Q: This site mixes strong charge with grease: arginines and acids sit beside a phenylalanine, a leucine and some prolines. A binder has to pair the charges without spoiling the nonpolar contacts. The target is a bacterial 4Fe-4S dicluster domain-containing protein, and the binder is a nanobody. Here are the two sequences.
Target: MSDVRYGMAIDAQTCVGCAACVIGCKTENDTAPDYSRDWIYTLLEGEYPNIRMAIRSERCNHCRDAPCVTVCPTGSSHYGPGGSVQVNPDKCSGCKACITACPYDARHIDPRSGVADKCTFCMHRLESGIPTTSCQEICPTQSIYFGDLNDPNSQISRVLATREAHVLKPDAGTTPKHFYLR
Starting design: DVQLVESGGGLVQPGGSLRLSCAYSGSFTRVWDSDWYRQAPGKERELVAGIETGYKSKADSTNYADSVKGRFTISRDSAKNTVYLQMNSLKPEDTAVYYCNALILKPEYVRFYWGQGTQVTVSS

Predicted structure:
Amino acid sequence: MSDVRYGMAIDAQTCVGCAACVIGCKTENDTAPDYSRDWIYTLLEGEYPNIRMAIRSERCNHCRDAPCVTVCPTGSSHYGPGGSVQVNPDKCSGCKACITACPYDARHIDPRSGVADKCTFCMHRLESGIPTTSCQEICPTQSIYFGDLNDPNSQISRVLATREAHVLKPDAGTTPKHFYLR
Amino acid sequence: DVQLVESGGGLVQPGGSLRLSCAYSGSFTRVWDSDWYRQAPGKERELVAGIETGYKSKADSTNYADSVKGRFTISRDSAKNTVYLQMNSLKPEDTAVYYCNALILKPEYVRFYWGQGTQVTVSS
Repeated sequence: MSDVRYGMAIDAQTCVGCAACVIGCKTENDTAPDYSRDWIYTLLEGEYPNIRMAIRSERCNHCRDAPCVTVCPTGSSHYGPGGSVQVNPDKCSGCKACITACPYDARHIDPRSGVADKCTFCMHRLESGIPTTSCQEICPTQSIYFGDLNDPNSQISRVLATREAHVLKPDAGTTPKHFYLR
Repeated sequence: DVQLVESGGGLVQPGGSLRLSCAYSGSFTRVWDSDWYRQAPGKERELVAGIETGYKSKADSTNYADSVKGRFTISRDSAKNTVYLQMNSLKPEDTAVYYCNALILKPEYVRFYWGQGTQVTVSS
């Protein structure tokens, strides 16, 4: 439906950094052994004695103003359903321009195929009528929300209406559709 | 903080026209999405029309619910921080409370903001 806008939000208050989402994504999407479409980011913030650990599950942000799409010479990197960012492997030349352009380091070349690989919002599940991503389903603390930002009754829309969120690198001009709830 | 205020609702006969306005006030960095929703009695709130604002030189992108395509036009005036919904050829089925909504970036966070709603009634 042309008015769907997919987005994802991670609850940074409930995420425990267990990496179940990484394992789930690798199993669901058969990612190359040494590569991942998602990962756990950990950073110590602050100064003693006020040190905190920032923990978040990260992946492609499916940017609305995606530099990976802009730089792609073949149209392999393109906007797909719900404004998601997708890779058409039949068109990918393996040139790595998209990897250089992404400020989130969210994609890699799959060494088995020679083409770019990244999170797809599990679009194969959506096309099969399954409205959830593998990372969302496997998360033991239910910290991952995926859904239609145009549906005010979706869980992602509800949390974005009631809680403050941030995006990674808001000054990069990418307009990410991946959010982190405070 | 950011507030969204709708205006322009009212009573109109079938076939008539109304223009709704949604004015944004407060301090923010950028409006990412500006949308109009509606909710008829006993029904769930539904998207009517939306604008994804273009970054820098990119043009805005608009979308519409199938039930209003060709009759409603969404537009914005960035200088006035206002989004409009021009509603033509109104039908009794368009009777609802209309809400504006925006996904708004502030320096420290992003979230959806909702207006309070404005009633549109189409009856003879």
What holds them together at the outset?

A: Residues are numbered sequentially along each chain, not by an antibody scheme. In the binder's CDR1 and CDR2, Asp33, Asp35 and Glu52 face target Arg5 and Arg64, while Arg30 and Lys58 pair with target Asp65. Binder Trp32 and the CDR3 loop cover the greasier part, around target Leu160 and Phe179. All of this is computed: the structures and every change in binding are predictions, not measurements. A variant replaces the working design only if it is predicted to bind better.

Q: Start with R30K, D33E and L103R together. What effect on affinity is predicted?

A: Arg30 bridges to target Asp65 and hydrogen-bonds Thr175, Asp33 bridges to Arg5 and Arg64, and Leu103 lies against Phe179. Predicted affinity decreases sharply. The model finds no placement it trusts, so there are no new contacts to read. R30K and D33E keep their charges, whereas L103R sets a charge against a greasy ring, which may hurt; the trio can't be separated.

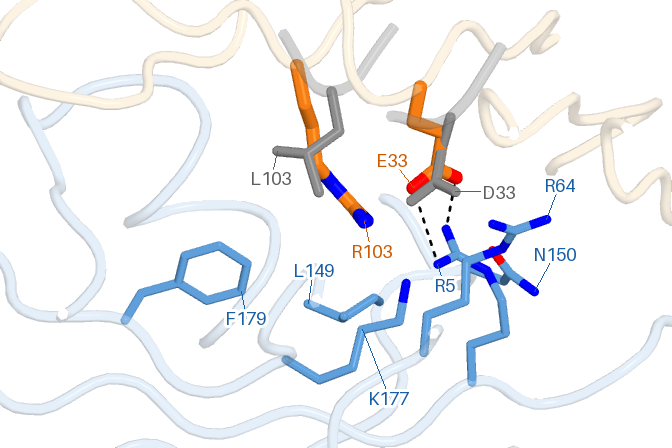
D33E and L103R near target Arg5, Arg64 and Phe179, with the old side chain in gray, the new one in orange and the target in blue. Here and below, any dashes link polar atoms that lie close in one sampled model; the description keeps to bonds found in a majority of the models.

Q: Next, F112Y alone, in CDR3. Is this variant predicted to be an upgrade or a downgrade?

A: Phe112 sits among target Leu149, Ser157, Leu160 and Ala161, and its backbone pairs with that of Leu160. The prediction is a downgrade, and a large one, with no reliable pose. The two side chains differ only by a hydroxyl, so the likely problem is a polar group pushed into a mostly nonpolar pocket.

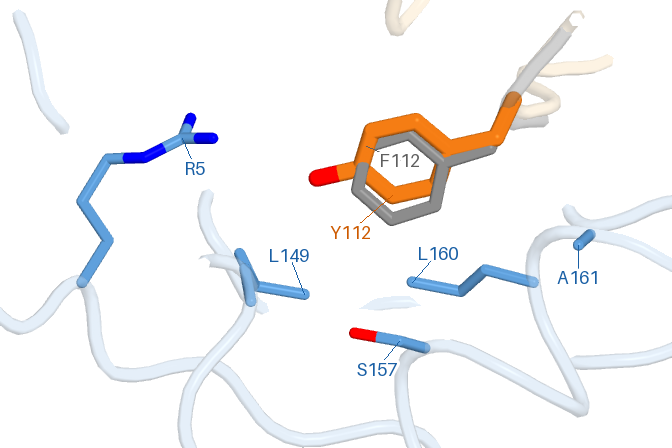
F112Y beside target Leu149, Ser157, Leu160 and Ala161.

Q: Take R30Y, E52Y and L105R. If that variant were built, would it be expected to beat the working design?

A: Arg30 has its Asp65 and Thr175 contacts, Glu52 lies against Arg5 and Arg64, and Leu105 rests on Pro170. Probably not; it is predicted to fall far short, again without a dependable pose. E52Y removes a negative charge from between two arginines, a plausible cost, but the other two substitutions may share the blame.

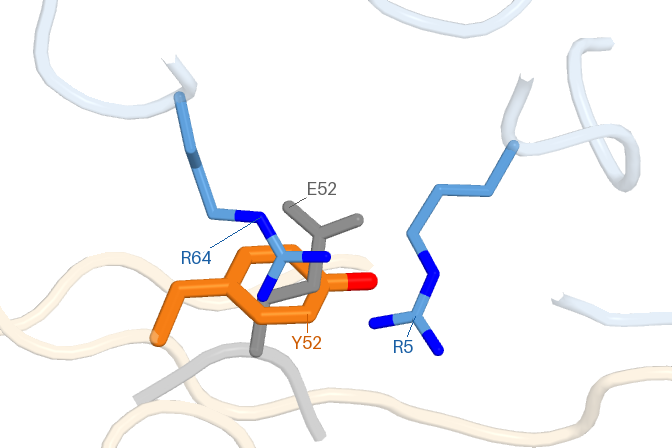
E52Y facing target Arg5 and Arg64.

Q: Now W32Y, D33N, E52S and P107D. Is the variant classed as affinity-enhancing, affinity-reducing or neutral?

A: Trp32 covers target Val167, Thr175, Pro176 and Phe179, and its backbone hydrogen-bonds Arg64. Asp33 and Glu52 face the arginines, and Pro107 has no steady contact. The variant is predicted to be strongly affinity-reducing, and no pose is trustworthy. Losing Glu52's charge beside Arg5 and Arg64 may again matter, though four changes arrive at once.

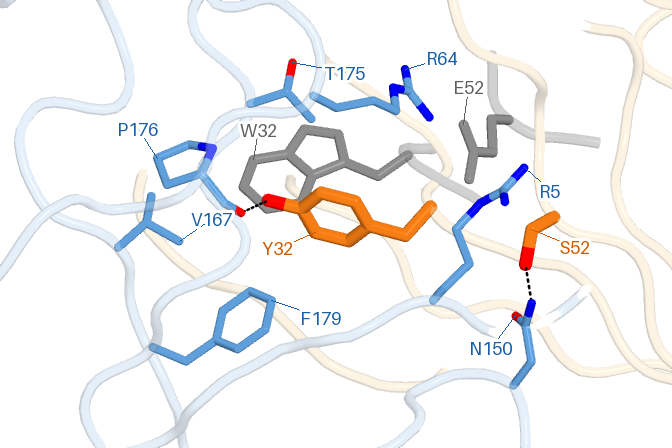
W32Y and E52S near target Arg5, Arg64, Val167, Pro176 and Phe179.

Q: Consider D33T, T53L, Y55L and V110S. Would this variant be expected to lose its grip on the target?

A: Asp33 bridges to Arg5 and Arg64, Thr53 offers a backbone hydrogen bond to Arg64, and Tyr55 rests on Gly173. Val110 lies against Ala165, His166 and Phe179 while its backbone pairs with Ala165. Yes, the grip is predicted to loosen badly, with no settled pose. V110S puts a small polar group where a greasy one had been, one possible reason among four substitutions.

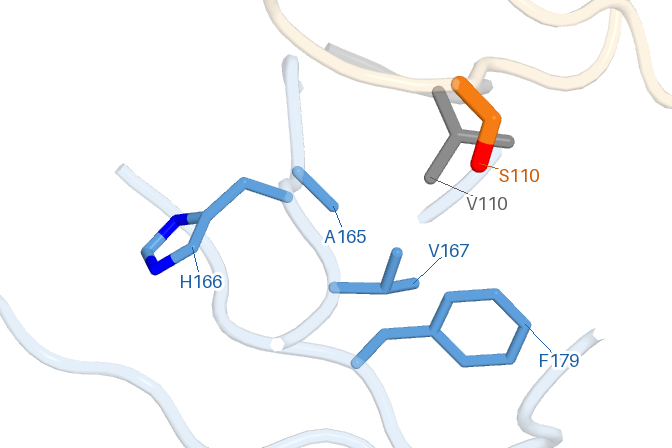
V110S laid onto the earlier design's pose, near target Ala165, His166, Val167 and Phe179.

Q: Real talk, is the set Y55M, L103S, Y109K and F112Y predicted to be bad news for binding?

A: Tyr55 touches Gly173, Leu103 touches Phe179, Tyr109 lies along Glu164, and Phe112 fills the pocket near Leu160. Yes, predicted binding suffers heavily, and the pose is unreliable. F112Y alone already carries a large predicted loss, so it may be enough to explain this one; the other three remain untested by themselves.

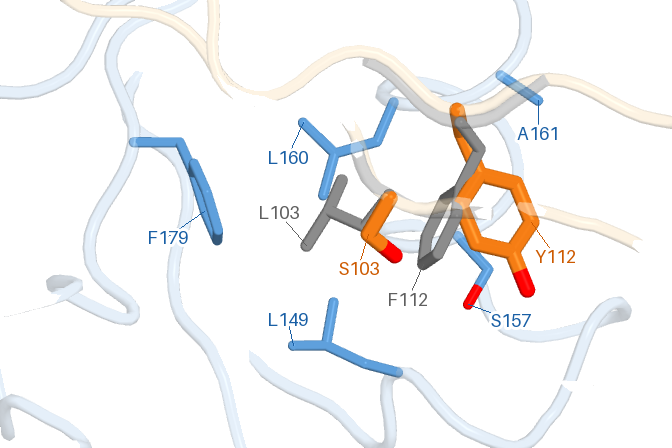
F112Y and L103S laid onto the earlier design's pose, near target Ser157, Leu160, Ala161 and Phe179.

Q: Then L103F by itself. How is affinity predicted to change?

A: Leu103 lies against target Phe179. Predicted affinity drops sharply, with no confident placement. Phenylalanine is just as greasy, so polarity isn't the issue; its larger, stiffer ring probably fits poorly here.

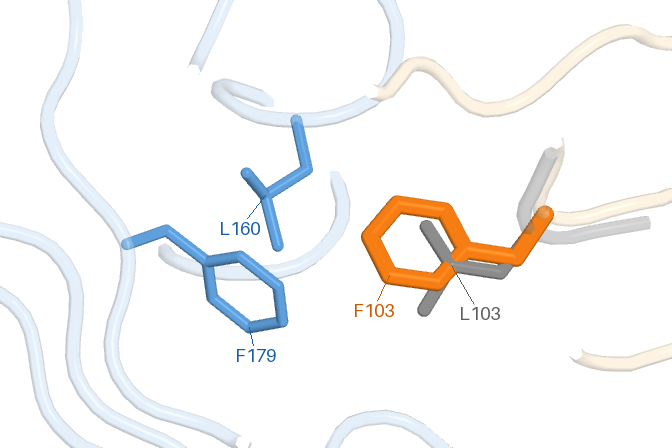
L103F near target Leu160 and Phe179.

Q: What about T53I, K58Y, L103M and F112M together: a predicted upgrade or downgrade?

A: Thr53 gives its backbone hydrogen bond to Arg64, Lys58 bridges to Asp65, Leu103 meets Phe179, and Phe112 occupies its pocket. This is a predicted upgrade, of plain size, and all four substitutions enter the working design. Ile53 makes no steady contact. Tyr58 now lies against Asp65, Met103 against Leu160, and Met112 against Leu160 and Ala161, keeping the backbone pairing. Methionine is nonpolar and flexible, which may suit this pocket, but the gain belongs to the group.

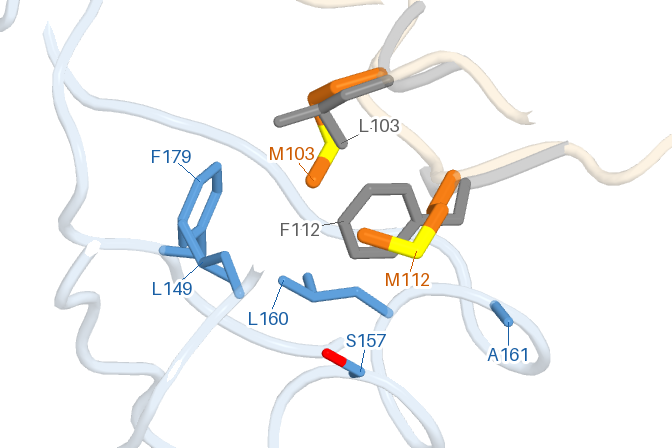
F112M and L103M near target Leu149, Ser157, Leu160, Ala161 and Phe179.

Q: On that design, try R30K, D33L, G50N and Y109F. Would the variant be expected to beat it?

A: Arg30 bridges to Asp65 and hydrogen-bonds Thr175, Asp33 bridges to Arg5, Gly50 grazes Arg5, and Tyr109 both hydrogen-bonds and lies against Glu164. Probably not; it is predicted to fall short by a plain margin. Lys30 loses both contacts, Leu33 keeps only its packing on Arg5, Asn50 also grazes Asn150, and Phe109 loses its hydrogen bond. Fewer polar links on charged ground is a likely reason, shared among the four.

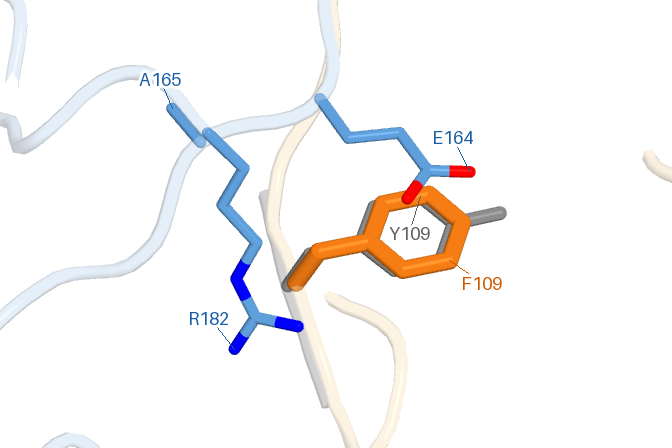
Y109F near target Glu164, Ala165 and Arg182.

Q: Now D33N alone. Affinity-enhancing, affinity-reducing or neutral?

A: Asp33 presses on target Arg5 and forms a salt bridge with it. The variant is predicted to be strongly affinity-enhancing, so D33N joins the working design. Asn33 only grazes Arg5, and Glu52 gives up its own bridge there. In return, the backbones of Glu52 and Tyr55 hydrogen-bond Arg64 and Asp65, and Ser61 hydrogen-bonds Arg64. These contacts don't fully explain so large a gain, since a salt bridge is lost.

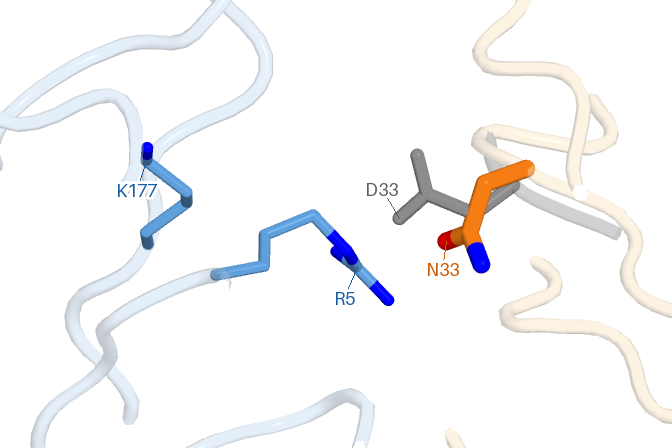
D33N near target Arg5 and Lys177.

Q: Next come D35G, Y58L and R111I. Is the grip expected to loosen, tighten or hold?

A: Asp35 grazes Arg5 and Asn150, Tyr58 lies on Asp65 and hydrogen-bonds Thr70, and Arg111 hydrogen-bonds the backbone of Ala161. The grip is predicted to loosen greatly. Gly35 touches nothing steadily, Leu58 keeps Asp65 but not Thr70, and Ile111 rests on Glu164 without the Ala161 bond. The nonpolar replacements can't form those side-chain hydrogen bonds, a likely part of the loss.

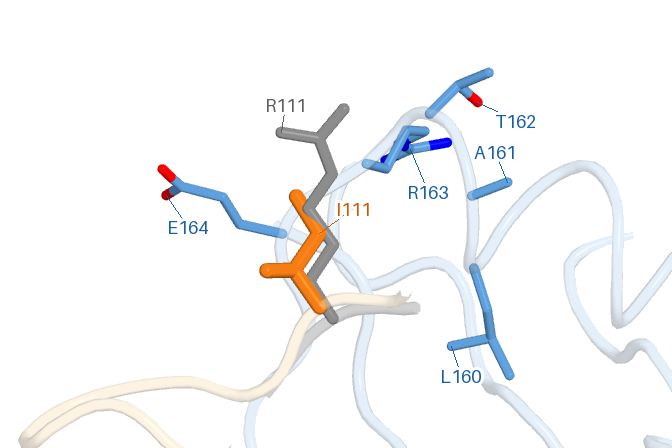
R111I near target Leu160, Ala161, Arg163 and Glu164.

Q: Real talk, is G54Y good or bad news in the predictions?

A: Gly54 merely brushes target Arg64 and Asp65. It is bad news: predicted binding falls a long way. Tyr54 does lie against both residues, yet Arg30 loses its bond to Thr175, Trp32 its contact with Phe179, and Glu52 its contact with Arg5. The bulky ring probably gains local contact by disturbing its neighbours.

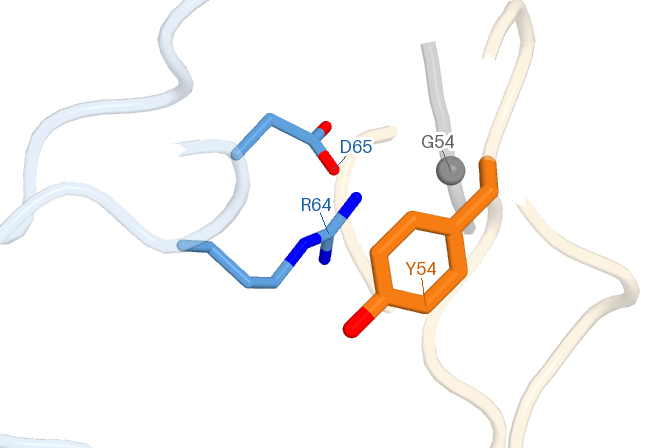
G54Y near target Arg64 and Asp65.

Q: Try I53A, L105T and Y109K. What is the predicted effect on affinity?

A: Ile53 brushes Arg64 and Asp65, Leu105 rests on Pro170, and Tyr109 lies along Glu164. Predicted affinity decreases sharply, with no believable pose. L105T gives up greasy surface beside a proline, which may contribute; nothing here isolates it.

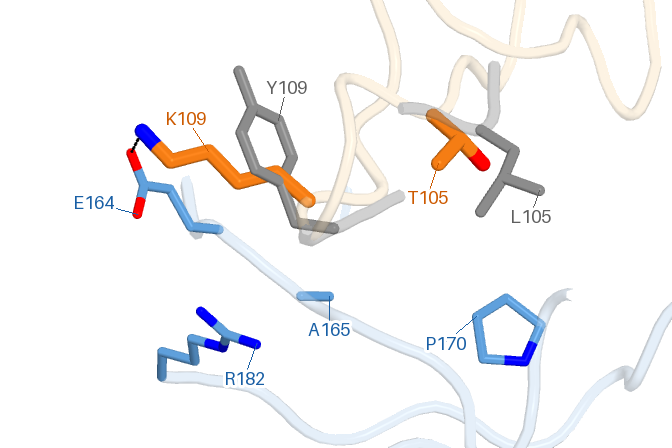
Y109K and L105T near target Glu164, Ala165, Pro170 and Arg182.

Q: And E52L, I53L, M103Y and Y109T: upgrade or downgrade?

A: Glu52 lies against Arg5 and Arg64 and hydrogen-bonds Arg64 through its backbone. Ile53 has only light contact, Met103 touches Leu160 and Phe179, and Tyr109 lies on Glu164. A large downgrade is predicted, and the pose is unresolved. E52L again removes the acid beside two arginines, and M103Y brings in a bulky ring; either could contribute.

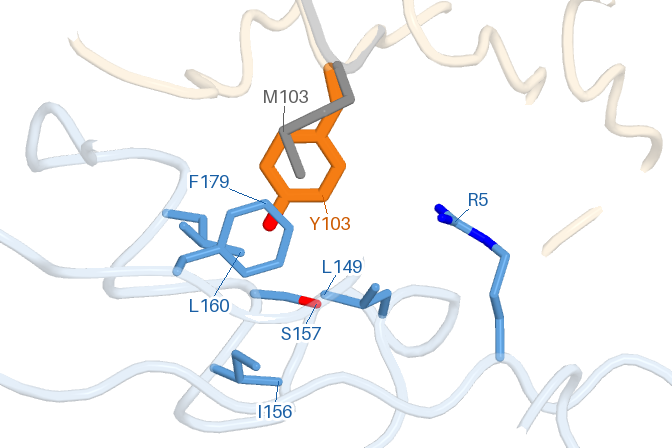
M103Y laid onto the earlier design's pose, near target Leu149, Ser157, Leu160 and Phe179.

Q: Suppose N33T, G54V, Y109E and R111I are made. Would that variant be predicted to win?

A: Asn33 and Gly54 have only light contacts, with Arg5 and with Arg64 and Asp65. Tyr109 lies on Glu164, and Arg111 holds the Ala161 backbone. Probably not; it is predicted to fall far short, without a usable pose. Y109E would place one negative charge near another, at Glu164, a plausible but unisolated cost.

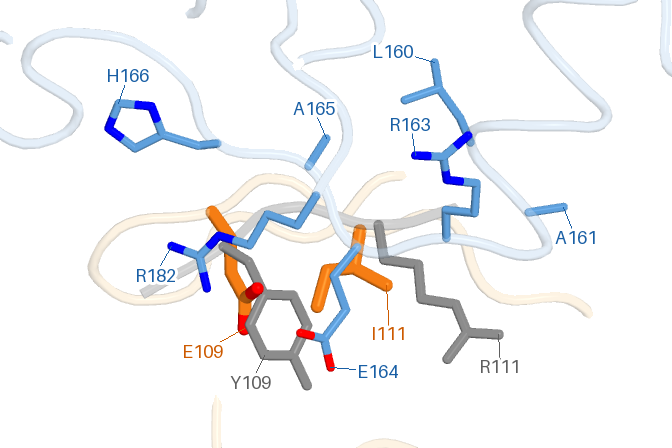
R111I and Y109E laid onto the earlier design's pose, near target Ala161, Arg163, Glu164 and Arg182.

Q: How is the variant with V31P, S34V and P107G classified?

A: None of the three old residues steadily touches the target. The variant is predicted to be affinity-enhancing, by a plain margin, and all three substitutions are carried forward. Gly107 grazes Pro170. Beside it, Glu108 now hydrogen-bonds and lies against His166, and its backbone pairs with Val167, while it drops its backbone bond to Arg182. Tyr109 leaves Glu164, and Val110 leaves Ala165's side. Glycine's flexibility may help CDR3 resettle, but the three changes can't be told apart.

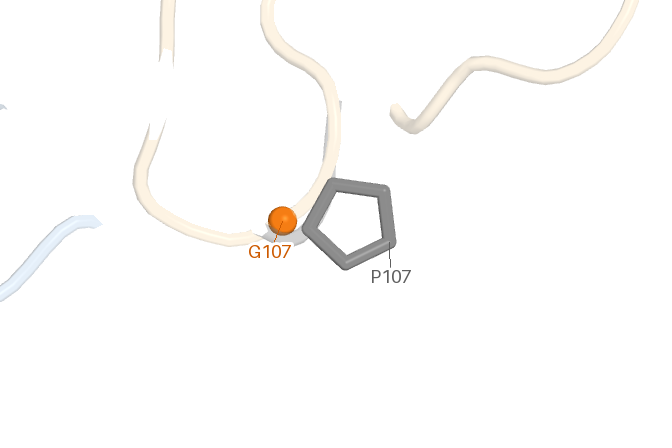
P107G in CDR3, with no target residue close enough to be drawn.

Q: Finally for CDR2, Y55N alone. Does the predicted grip loosen, tighten or stay put?

A: Tyr55 rests on target Gly173, and its backbone hydrogen-bonds Asp65. The grip is predicted to loosen, plainly but not drastically. Asn55 only grazes both residues. Glu52 regains a bridge to Arg5, but Trp32 leaves Phe179, and the backbones of Glu52 and Ala59 lose their bonds to Arg64. The smaller side chain probably covers too little surface.

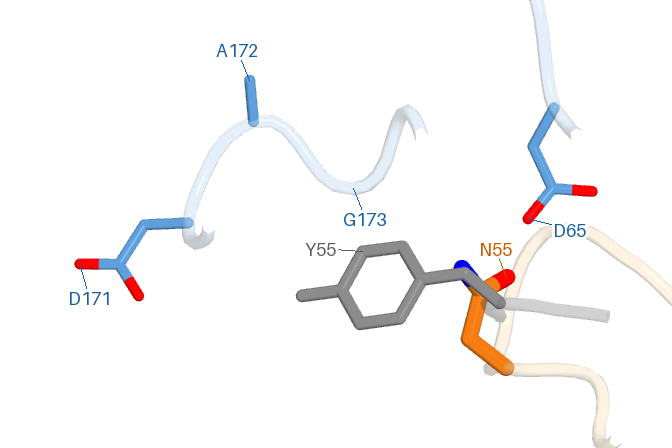
Y55N near target Asp65, Asp171, Ala172 and Gly173.

Q: So which design stands at the end?

A: The best is the starting design plus V31P, D33N, S34V, T53I, K58Y, L103M, P107G and F112M, predicted to bind far better than the start.
Final design: DVQLVESGGGLVQPGGSLRLSCAYSGSFTRPWNVDWYRQAPGKERELVAGIEIGYKSYADSTNYADSVKGRFTISRDSAKNTVYLQMNSLKPEDTAVYYCNAMILKGEYVRMYWGQGTQVTVSS

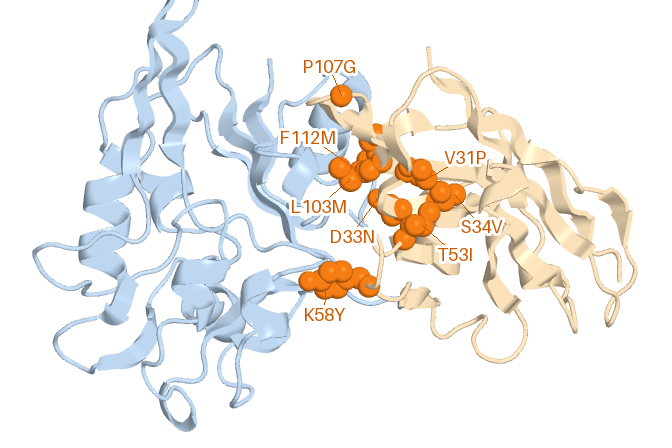
The whole final complex, with the target in pale blue, the binder in pale orange and the changed side chains as orange spheres.

Q: What does this target want from a binder?

A: The predictions favor flexible, nonpolar side chains in CDR3. Met112 sits by Leu160 and Met103 by Phe179; Tyr at 112 and Phe at 103 each fail alone. Leu105 on Pro170 and Val110 by Phe179 look worth keeping, though their replacements were tried only in groups.

Near the arginines, keep some acid: Asp35 bridges to Arg5 and Glu52 lies against Arg64, and every variant that replaces either is predicted to lose, always in company. More acid isn't automatically better, since Asn33 alone far outdoes Asp33.

In CDR2, keep a broad Tyr55 and a small Gly54, as Y55N and G54Y each lose alone. Tyr58, which reaches Asp65 and Thr70, arrived in a winning group. Trp32, Tyr109 and Arg111 also seem best left alone, with less certainty, because their substitutions never came singly. Above all, avoid polar groups in the greasy pocket, bulky rings where space is tight, and the loss of side chains that pair with the target's charges.